User: Which surface of this Bacillales single-stranded DNA-binding protein does the nanobody cover?

Target: MQNLMFVGRLTKEPNLTYSNGIAKCTFPVAVESRVGSQKRIDYLPVVLWRQAAENAAQYLVKGQRVGINGRIKTGSYEINGGPKVPSFEVEALDVQYYDAPKRN

Starting nanobody: QVQLQESGGGLVQAGGSLRLSCTTSGFTDNDYLGSWFRQAPGEEREFVGRIMSDGGSKRYADSVKGRFTISRDNAKNTFYLQMNSLKTEDTAVYYCAAFDFSSGRTYWGQGTQVTVSS

Computed backbone of the complex, before any changes:
């Protein structure tokens, strides 16, 4: 069992793609924390699927604050001629939109 | 019952302009985010742009920035996609969609064909 929760801001516009009709939305989230008196920023790659992906792609913009509840999904990729490199994504199970999209 | 209906599609020459309309019903006080998506033959659907419920905040895909403009007229329950400087690669079925803030759901229109000839 694993669960990961954080609040941060999108560093790029959400990227929405479809494969076999299944929506996938990805965006990096900058998460600030403190280590002593120093700020640390971690960039977490978030992925959303299906209707949540379509909703996020419409709603979110670069710089917008979100809360993520999700789990880590591991993988790997290969650089031409090189060894496999480990990678991870945060598969979001829930997304909270903190910045108001409308003020009326 | 929520409904979305696209109109304004058709055939246009490259370099031309076309305006699509999405007429909506069933939303409380037009409290939805309006969006346009498109799907070219043999390709997956892609995001084109969106407009917030008050018409203020807009976002566009990089492929259409500077050429397409989204607007809305809440008195007419309609939002629009103005497409200028059209290219053959803009040929697609265009879908309107609305993200309903009260339900958290997205509703879709049935699509309208836009064909850009060289």
């Amino acid at each position: 069992m694993q669960n990961l929760m954080f609040v941060g801001r999108l560093t790029k516009e959400p990227n929405l793609t479809y494969s076999n009709g299944i929506a996938k939305c990805t965006f990096p989230v900058a998460v600030e924390s403190r280590v002593g008196s120093q700020k640390r920023i971690d960039y977490l790659p978030v992925v959303l699927w299906r209707q949540a992906a379509e909703n996020a792609a419409q709603y979110l913009v670069k710089g917008q604050r979100v809360g993520i509840n999700g789990r880590i999904k591991t993988g790997s990729y290969e650089i031409n001629g090189g060894p496999k490199v480990p990678s991870f994504e945060v598969e979001a199970l829930d997304v909270q939109y903190y910045d108001a999209p409308k003020r009326n | 019952q929520v409904q979305l209906q696209e109109s304004g599609g058709g055939l246009v020459q490259a370099g031309g302009s076309l305006r699509l309309s999405c007429t909506t019903s069933g939303f409380t006080d037009n409290d939805y985010l309006g969006s346009w998506f498109r799907q070219a033959p043999g390709e997956e659907r892609e995001f084109v742009g969106r407009i917030m419920s008050d018409g203020g905040s807009k976002r566009y895909a990089d492929s259409v920035k500077g050429r397409f403009t989204i607007s809305r007229d809440n008195a007419k329950n309609t939002f629009y996609l103005q497409m200028n400087s059209l290219k053959t690669e803009d040929t697609a079925v265009y879908y309107c969609a609305a993200f309903d803030f009260s339900s958290g759901r997205t509703y879709w229109g049935q699509g309208t064909q836009v064909t850009v000839s060289s």

Reply: It covers a helical patch of the target around N55, Q58 and Y59, a strand carrying L16 and Y18, and loop residues including E13 and P101. Numbering is sequential along each chain, not an antibody scheme. All structures and outcomes here are computed rather than measured.

User: The binder's F101, in CDR3, rests against target Y59 and P101. True or false: F101Y would boost predicted affinity.

Reply: False; predicted affinity goes down, and the start remains the working design. The variant has no reliable pose, so contacts cannot explain the loss. The added hydroxyl may be unwelcome at a nonpolar contact.

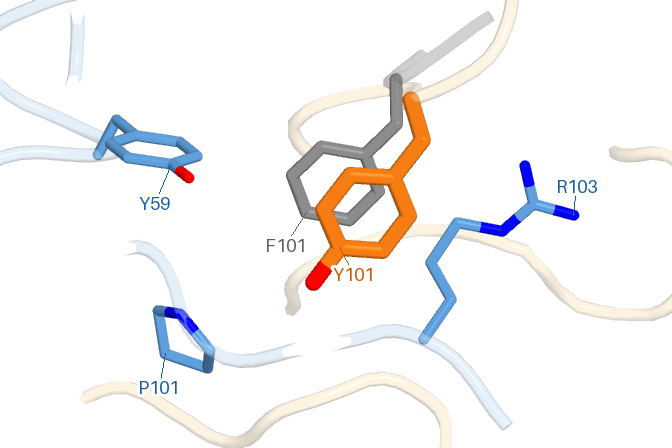
F101Y near target Y59, P101 and R103, with the old side chain gray, the new one orange and target residues blue. Throughout, dashed lines are the polar contacts of just the one model drawn; a bond that most other predictions lack is treated as absent in the text.

User: Nearby, binder F99 touches target N55 and Y59. Does F99L leave predicted affinity intact?

Reply: No, it actually increases in the prediction, and F99L joins the working design. Leucine keeps the N55 contact, while binder M52 now meets target Y59. A smaller hydrophobic side chain may let the neighboring loops settle around the helix.

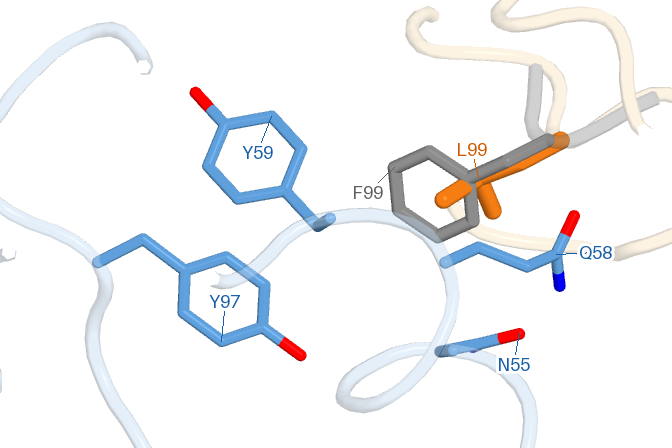
F99L beside target N55, Q58, Y59 and Y97.

User: Binder S57, in CDR2, has no consistent target contact. Does the S57T variant represent an improvement?

Reply: No, a large predicted regression, so serine stays. No dependable pose emerges to show why, though threonine's branched side chain could disturb the loop's shape.

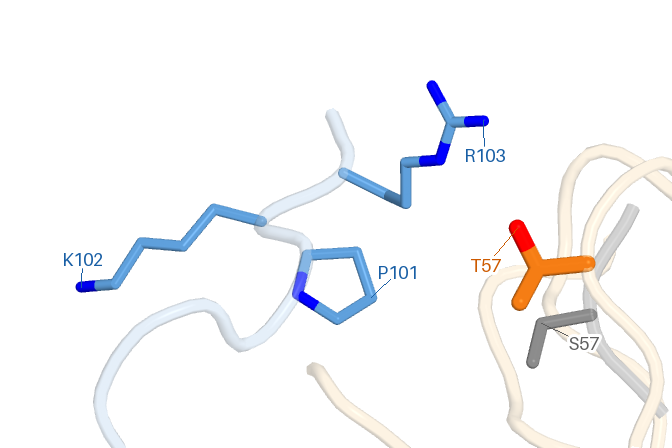
S57T near target P101, K102 and R103.

User: The backbone of binder G104, in CDR3, hydrogen-bonds to target N55. Does G104W help or hurt?

Reply: It helps predicted binding greatly and is carried forward. Tryptophan preserves that bond and lies against target N55, Y59 and Y97. Its broad ring probably covers aromatic surface that glycine leaves exposed.

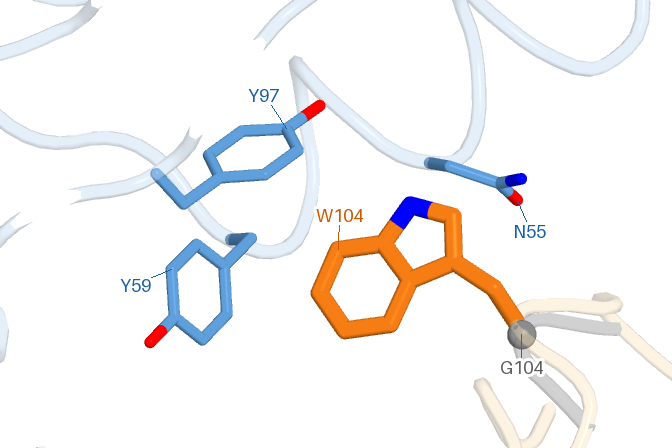
G104W with target N55, Y59 and Y97.

User: Binder T106, also in CDR3, hydrogen-bonds to target N55 and Q58. True or false: T106F would raise modelled affinity.

Reply: False; modelled affinity falls, and threonine stays. Phenylalanine touches target Q51, E54 and Q58 and bonds to Q51 through its backbone, but both original bonds disappear. Binder S35 and R50 also lose their packing against Q58. The added bulk apparently cannot replace that polar fit.

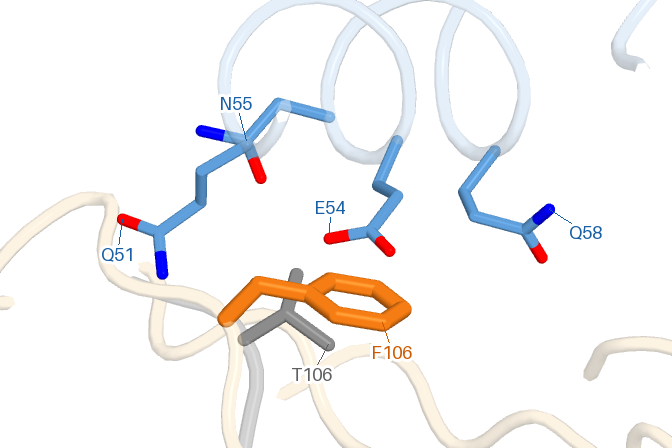
T106F beside target Q51, E54, N55 and Q58.

User: Binder R59, in CDR2, forms a salt bridge with target E13, touches P14 and bonds to the backbone of A57 and L60. Does R59Y leave predicted affinity intact?

Reply: Yes, predicted affinity is about the same, and the working design keeps arginine. Tyrosine hydrogen-bonds to target E13 and meets V61, K102, R103 and N104, while binder E44 trades target Y18, S19 and N20 for T17. The gains plausibly offset the losses.

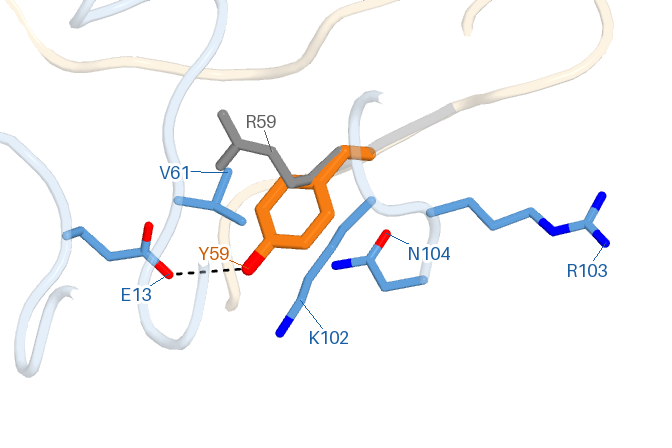
R59Y with target E13, V61 and K102 to N104, the old binder laid onto the new pose.

User: Binder S35, in CDR1, sits against target Q58 and hydrogen-bonds to it. Is the S35H variant an improvement?

Reply: No, predicted binding is far worse, so serine is retained. The pose is too uncertain to interpret, but a histidine ring may simply not fit so close to target Q58.

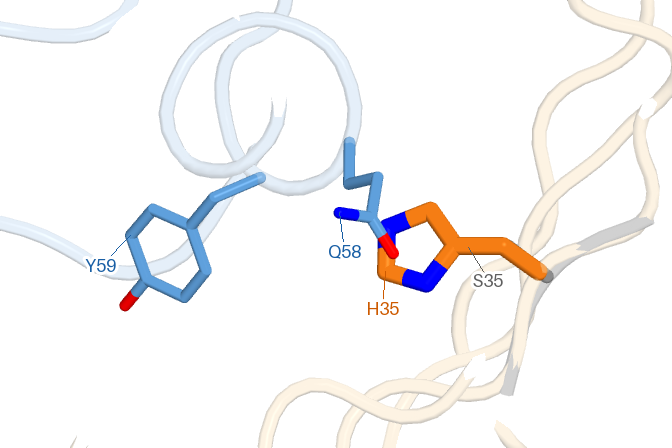
S35H near target Q58 and Y59, the variant laid onto the earlier design's pose.

User: Binder R50, in CDR2, leans on target Q58 and bonds to the backbone of Q58 and Y59. Does R50Y help or hurt?

Reply: It hurts badly in the prediction and is set aside. There is no trustworthy pose to inspect. A rigid ring presumably cannot reach the backbone carbonyls as arginine's flexible chain and multiple donors do.

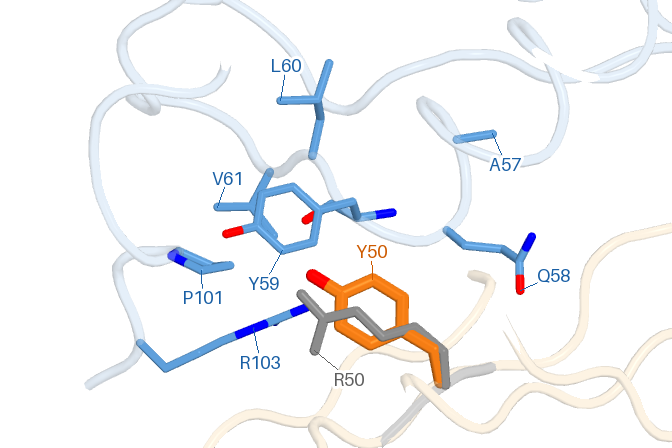
R50Y near target A57 to V61, the variant laid onto the earlier design's pose.

User: Binder W104 covers target N55, Y59 and Y97. True or false: W104V would boost computed affinity.

Reply: False; computed affinity drops sharply, and tryptophan stays. Valine retains the backbone bond to N55 but none of the packing, and binder E44 loses target S19 and N20. Valine seems too short to reach the tyrosines.

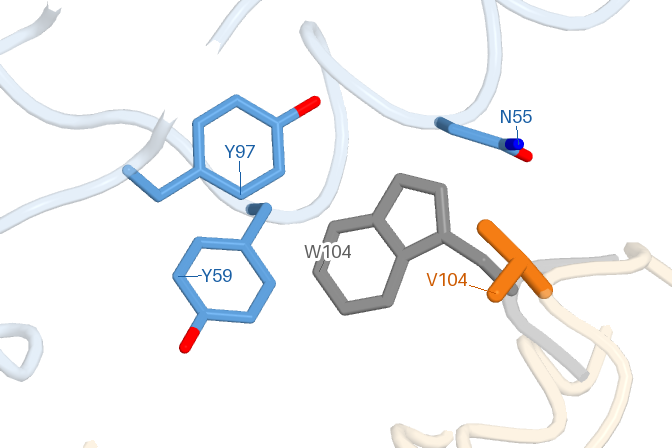
W104V with target N55, Y59 and Y97.

User: Back at binder R59, which pairs with target E13 and bonds to the target's backbone, does R59H preserve predicted affinity?

Reply: No, predicted affinity drops, so arginine remains. Histidine hydrogen-bonds to target E13 and touches V61. Binder D31 gains a salt bridge to target R103, but binder W104 loses its packing against N55. Like tyrosine, histidine gives up arginine's salt bridge and backbone bonds, and it probably covers too little surface to compensate.

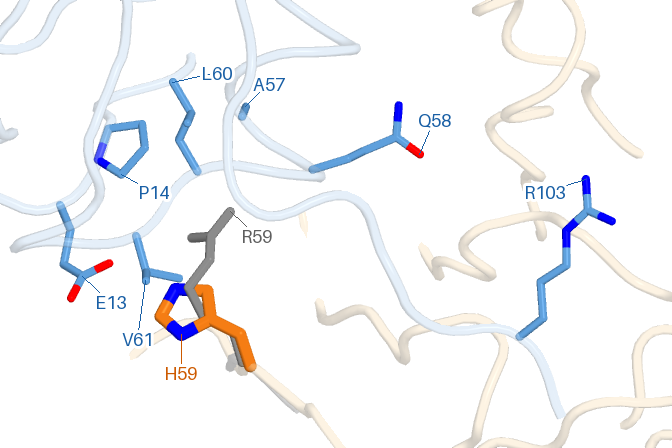
R59H among target E13, P14, A57, L60 and V61.

User: Binder W104 still spans target N55 and the two tyrosines. Does the W104M variant improve on it?

Reply: No, it is a predicted regression, and the working design is unchanged. Methionine keeps the backbone bond and reaches target Y97, but not Y59. It costs less than valine, which suggests that this position rewards coverage of the aromatic patch.

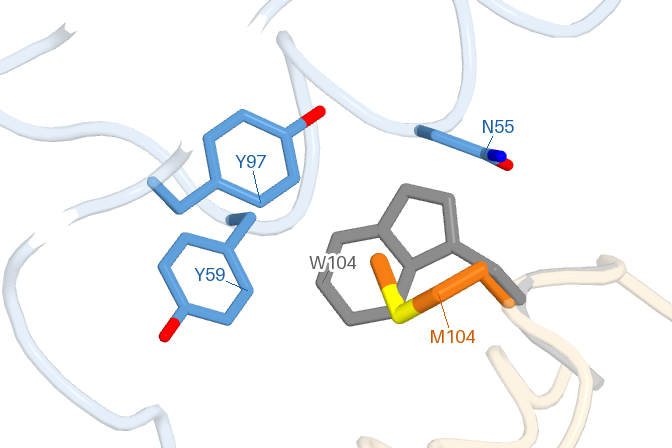
W104M with target N55, Y59 and Y97.

User: Binder F101 now rests on target Y59 alone. Does F101L help or hurt?

Reply: It helps predicted binding and enters the working design. Leucine still touches Y59, and binder L99 gains contact with target Q58. Since tyrosine fares worse here, though in an earlier design, a compact nonpolar side chain seems to let CDR3 fit more closely.

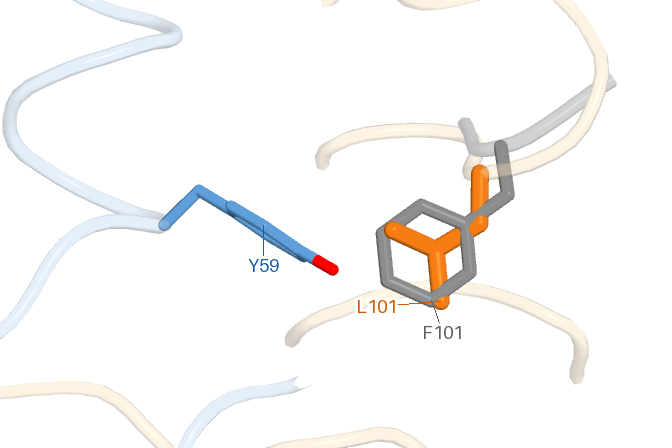
F101L beside target Y59.

User: Binder R59 continues to engage target E13, P14, A57 and L60. True or false: R59G would increase expected affinity.

Reply: False; expected affinity falls steeply, and the edit is dropped. Glycine makes no lasting contact. Binder R50, G56 and S57 also lose their bonds to the backbone of target Y59, N104 and K102, respectively. A large side chain here may hold the rest of CDR2 in place.

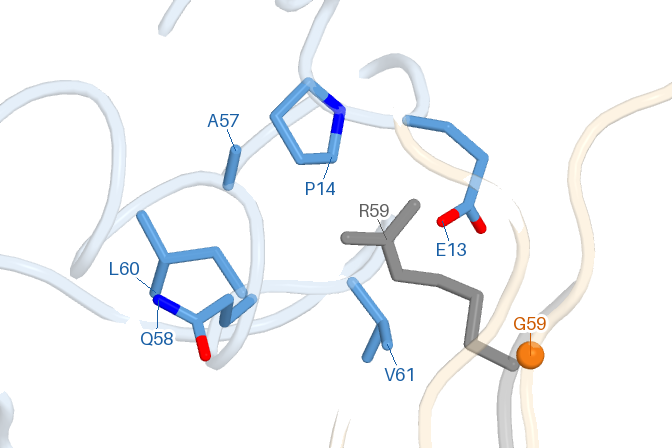
R59G among target E13, P14, A57, L60 and V61.

User: In the current working design, binder S57 hydrogen-bonds to the backbone of target K102. Does S57T leave predicted affinity intact in this setting?

Reply: No, predicted affinity again drops greatly, and serine stays. Threonine only grazes K102, binder D54 loses its salt bridge to target R103, and binder G56 loses its backbone bond to target N104. The extra methyl group probably disrupts the loop's fit.

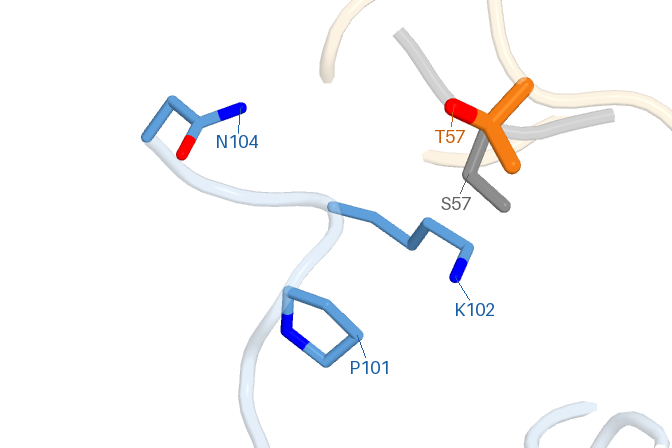
S57T near target P101, K102 and N104.

User: Binder R50 bonds to the backbone of target Q58 and Y59. Does the R50N variant represent an improvement?

Reply: No, a regression in modelled binding, so arginine is kept. Asparagine holds only the bond to Q58, and binder D54, G56 and S57 lose their links to the target's tail. Keeping one bond may explain why it costs less than tyrosine, but it seems too short to make both.

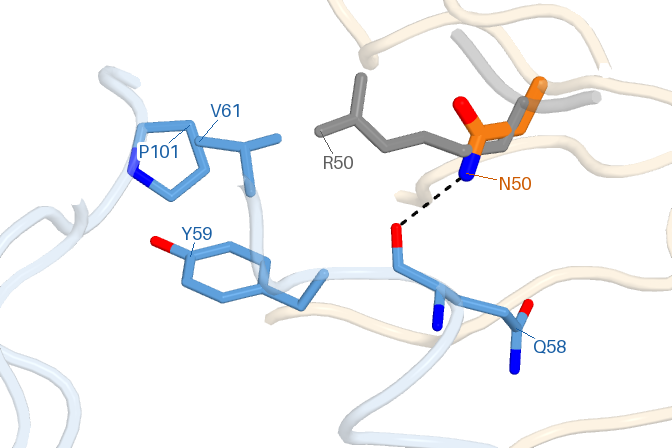
R50N beside target Q58, Y59, V61 and P101.

User: Binder D54, in CDR2, forms a salt bridge with target R103. Does D54W help or hurt?

Reply: It hurts predicted binding severely and is not kept. Tryptophan lies against target P101 and K102, but the salt bridge goes, along with the hydrogen bonds from binder G56, S57 and K58 to the tail. The charge pair likely helps align that stretch with CDR2.

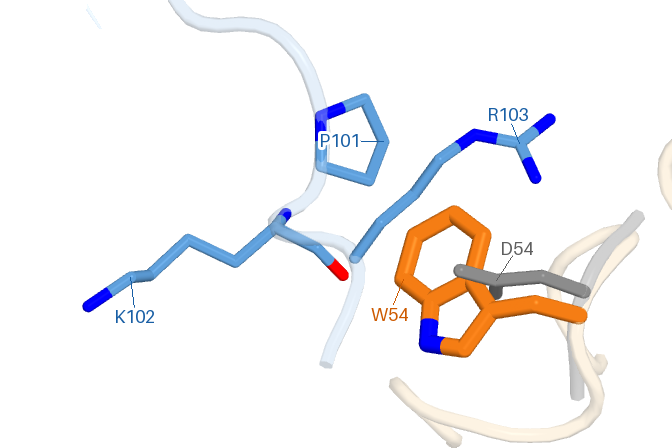
D54W near target P101, K102 and R103.

User: Which design comes out best overall?

Reply: The one carrying F99L, F101L and G104W. Its predicted binding is far better than the start's, and its interface is modelled with confidence.

Final nanobody: QVQLQESGGGLVQAGGSLRLSCTTSGFTDNDYLGSWFRQAPGEEREFVGRIMSDGGSKRYADSVKGRFTISRDNAKNTFYLQMNSLKTEDTAVYYCAALDLSSWRTYWGQGTQVTVSS

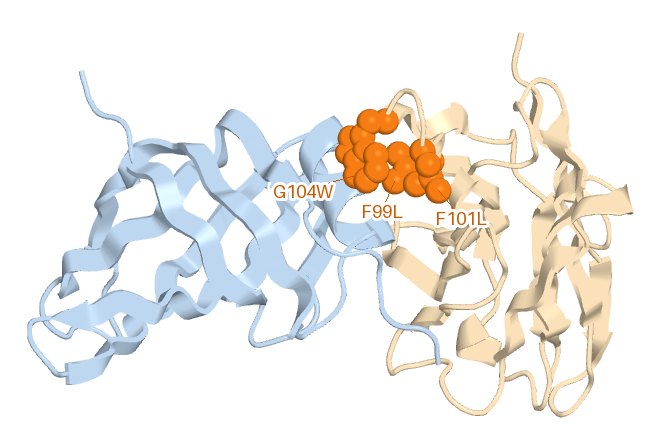
The whole final complex, with the target pale blue, the binder pale orange and the side chains changed by F99L, F101L and G104W as orange spheres.

User: What does this target want from a binder?

Reply: The predictions favor well-sized hydrophobic side chains in CDR3: a broad tryptophan at binder position 104 over target Y59 and Y97, and leucines at 99 and 101 against the helix. Around target Q58, they favor the binder's small hydrogen-bonding S35 and T106, with R50 reaching the target's backbone.

In CDR2, they favor arginine at 59 facing target E13, with tyrosine about as good, plus aspartate at 54 facing target R103 and serine at 57 beside the tail. The binder's framework residues F37, E44 and R45 cover the target's strand, though no variant tests them.

The predictions argue against rings at binder positions 35, 50, 54 and 106, threonine at 57, tyrosine at 101, and shorter side chains that give up contacts at 50, 59 or 104.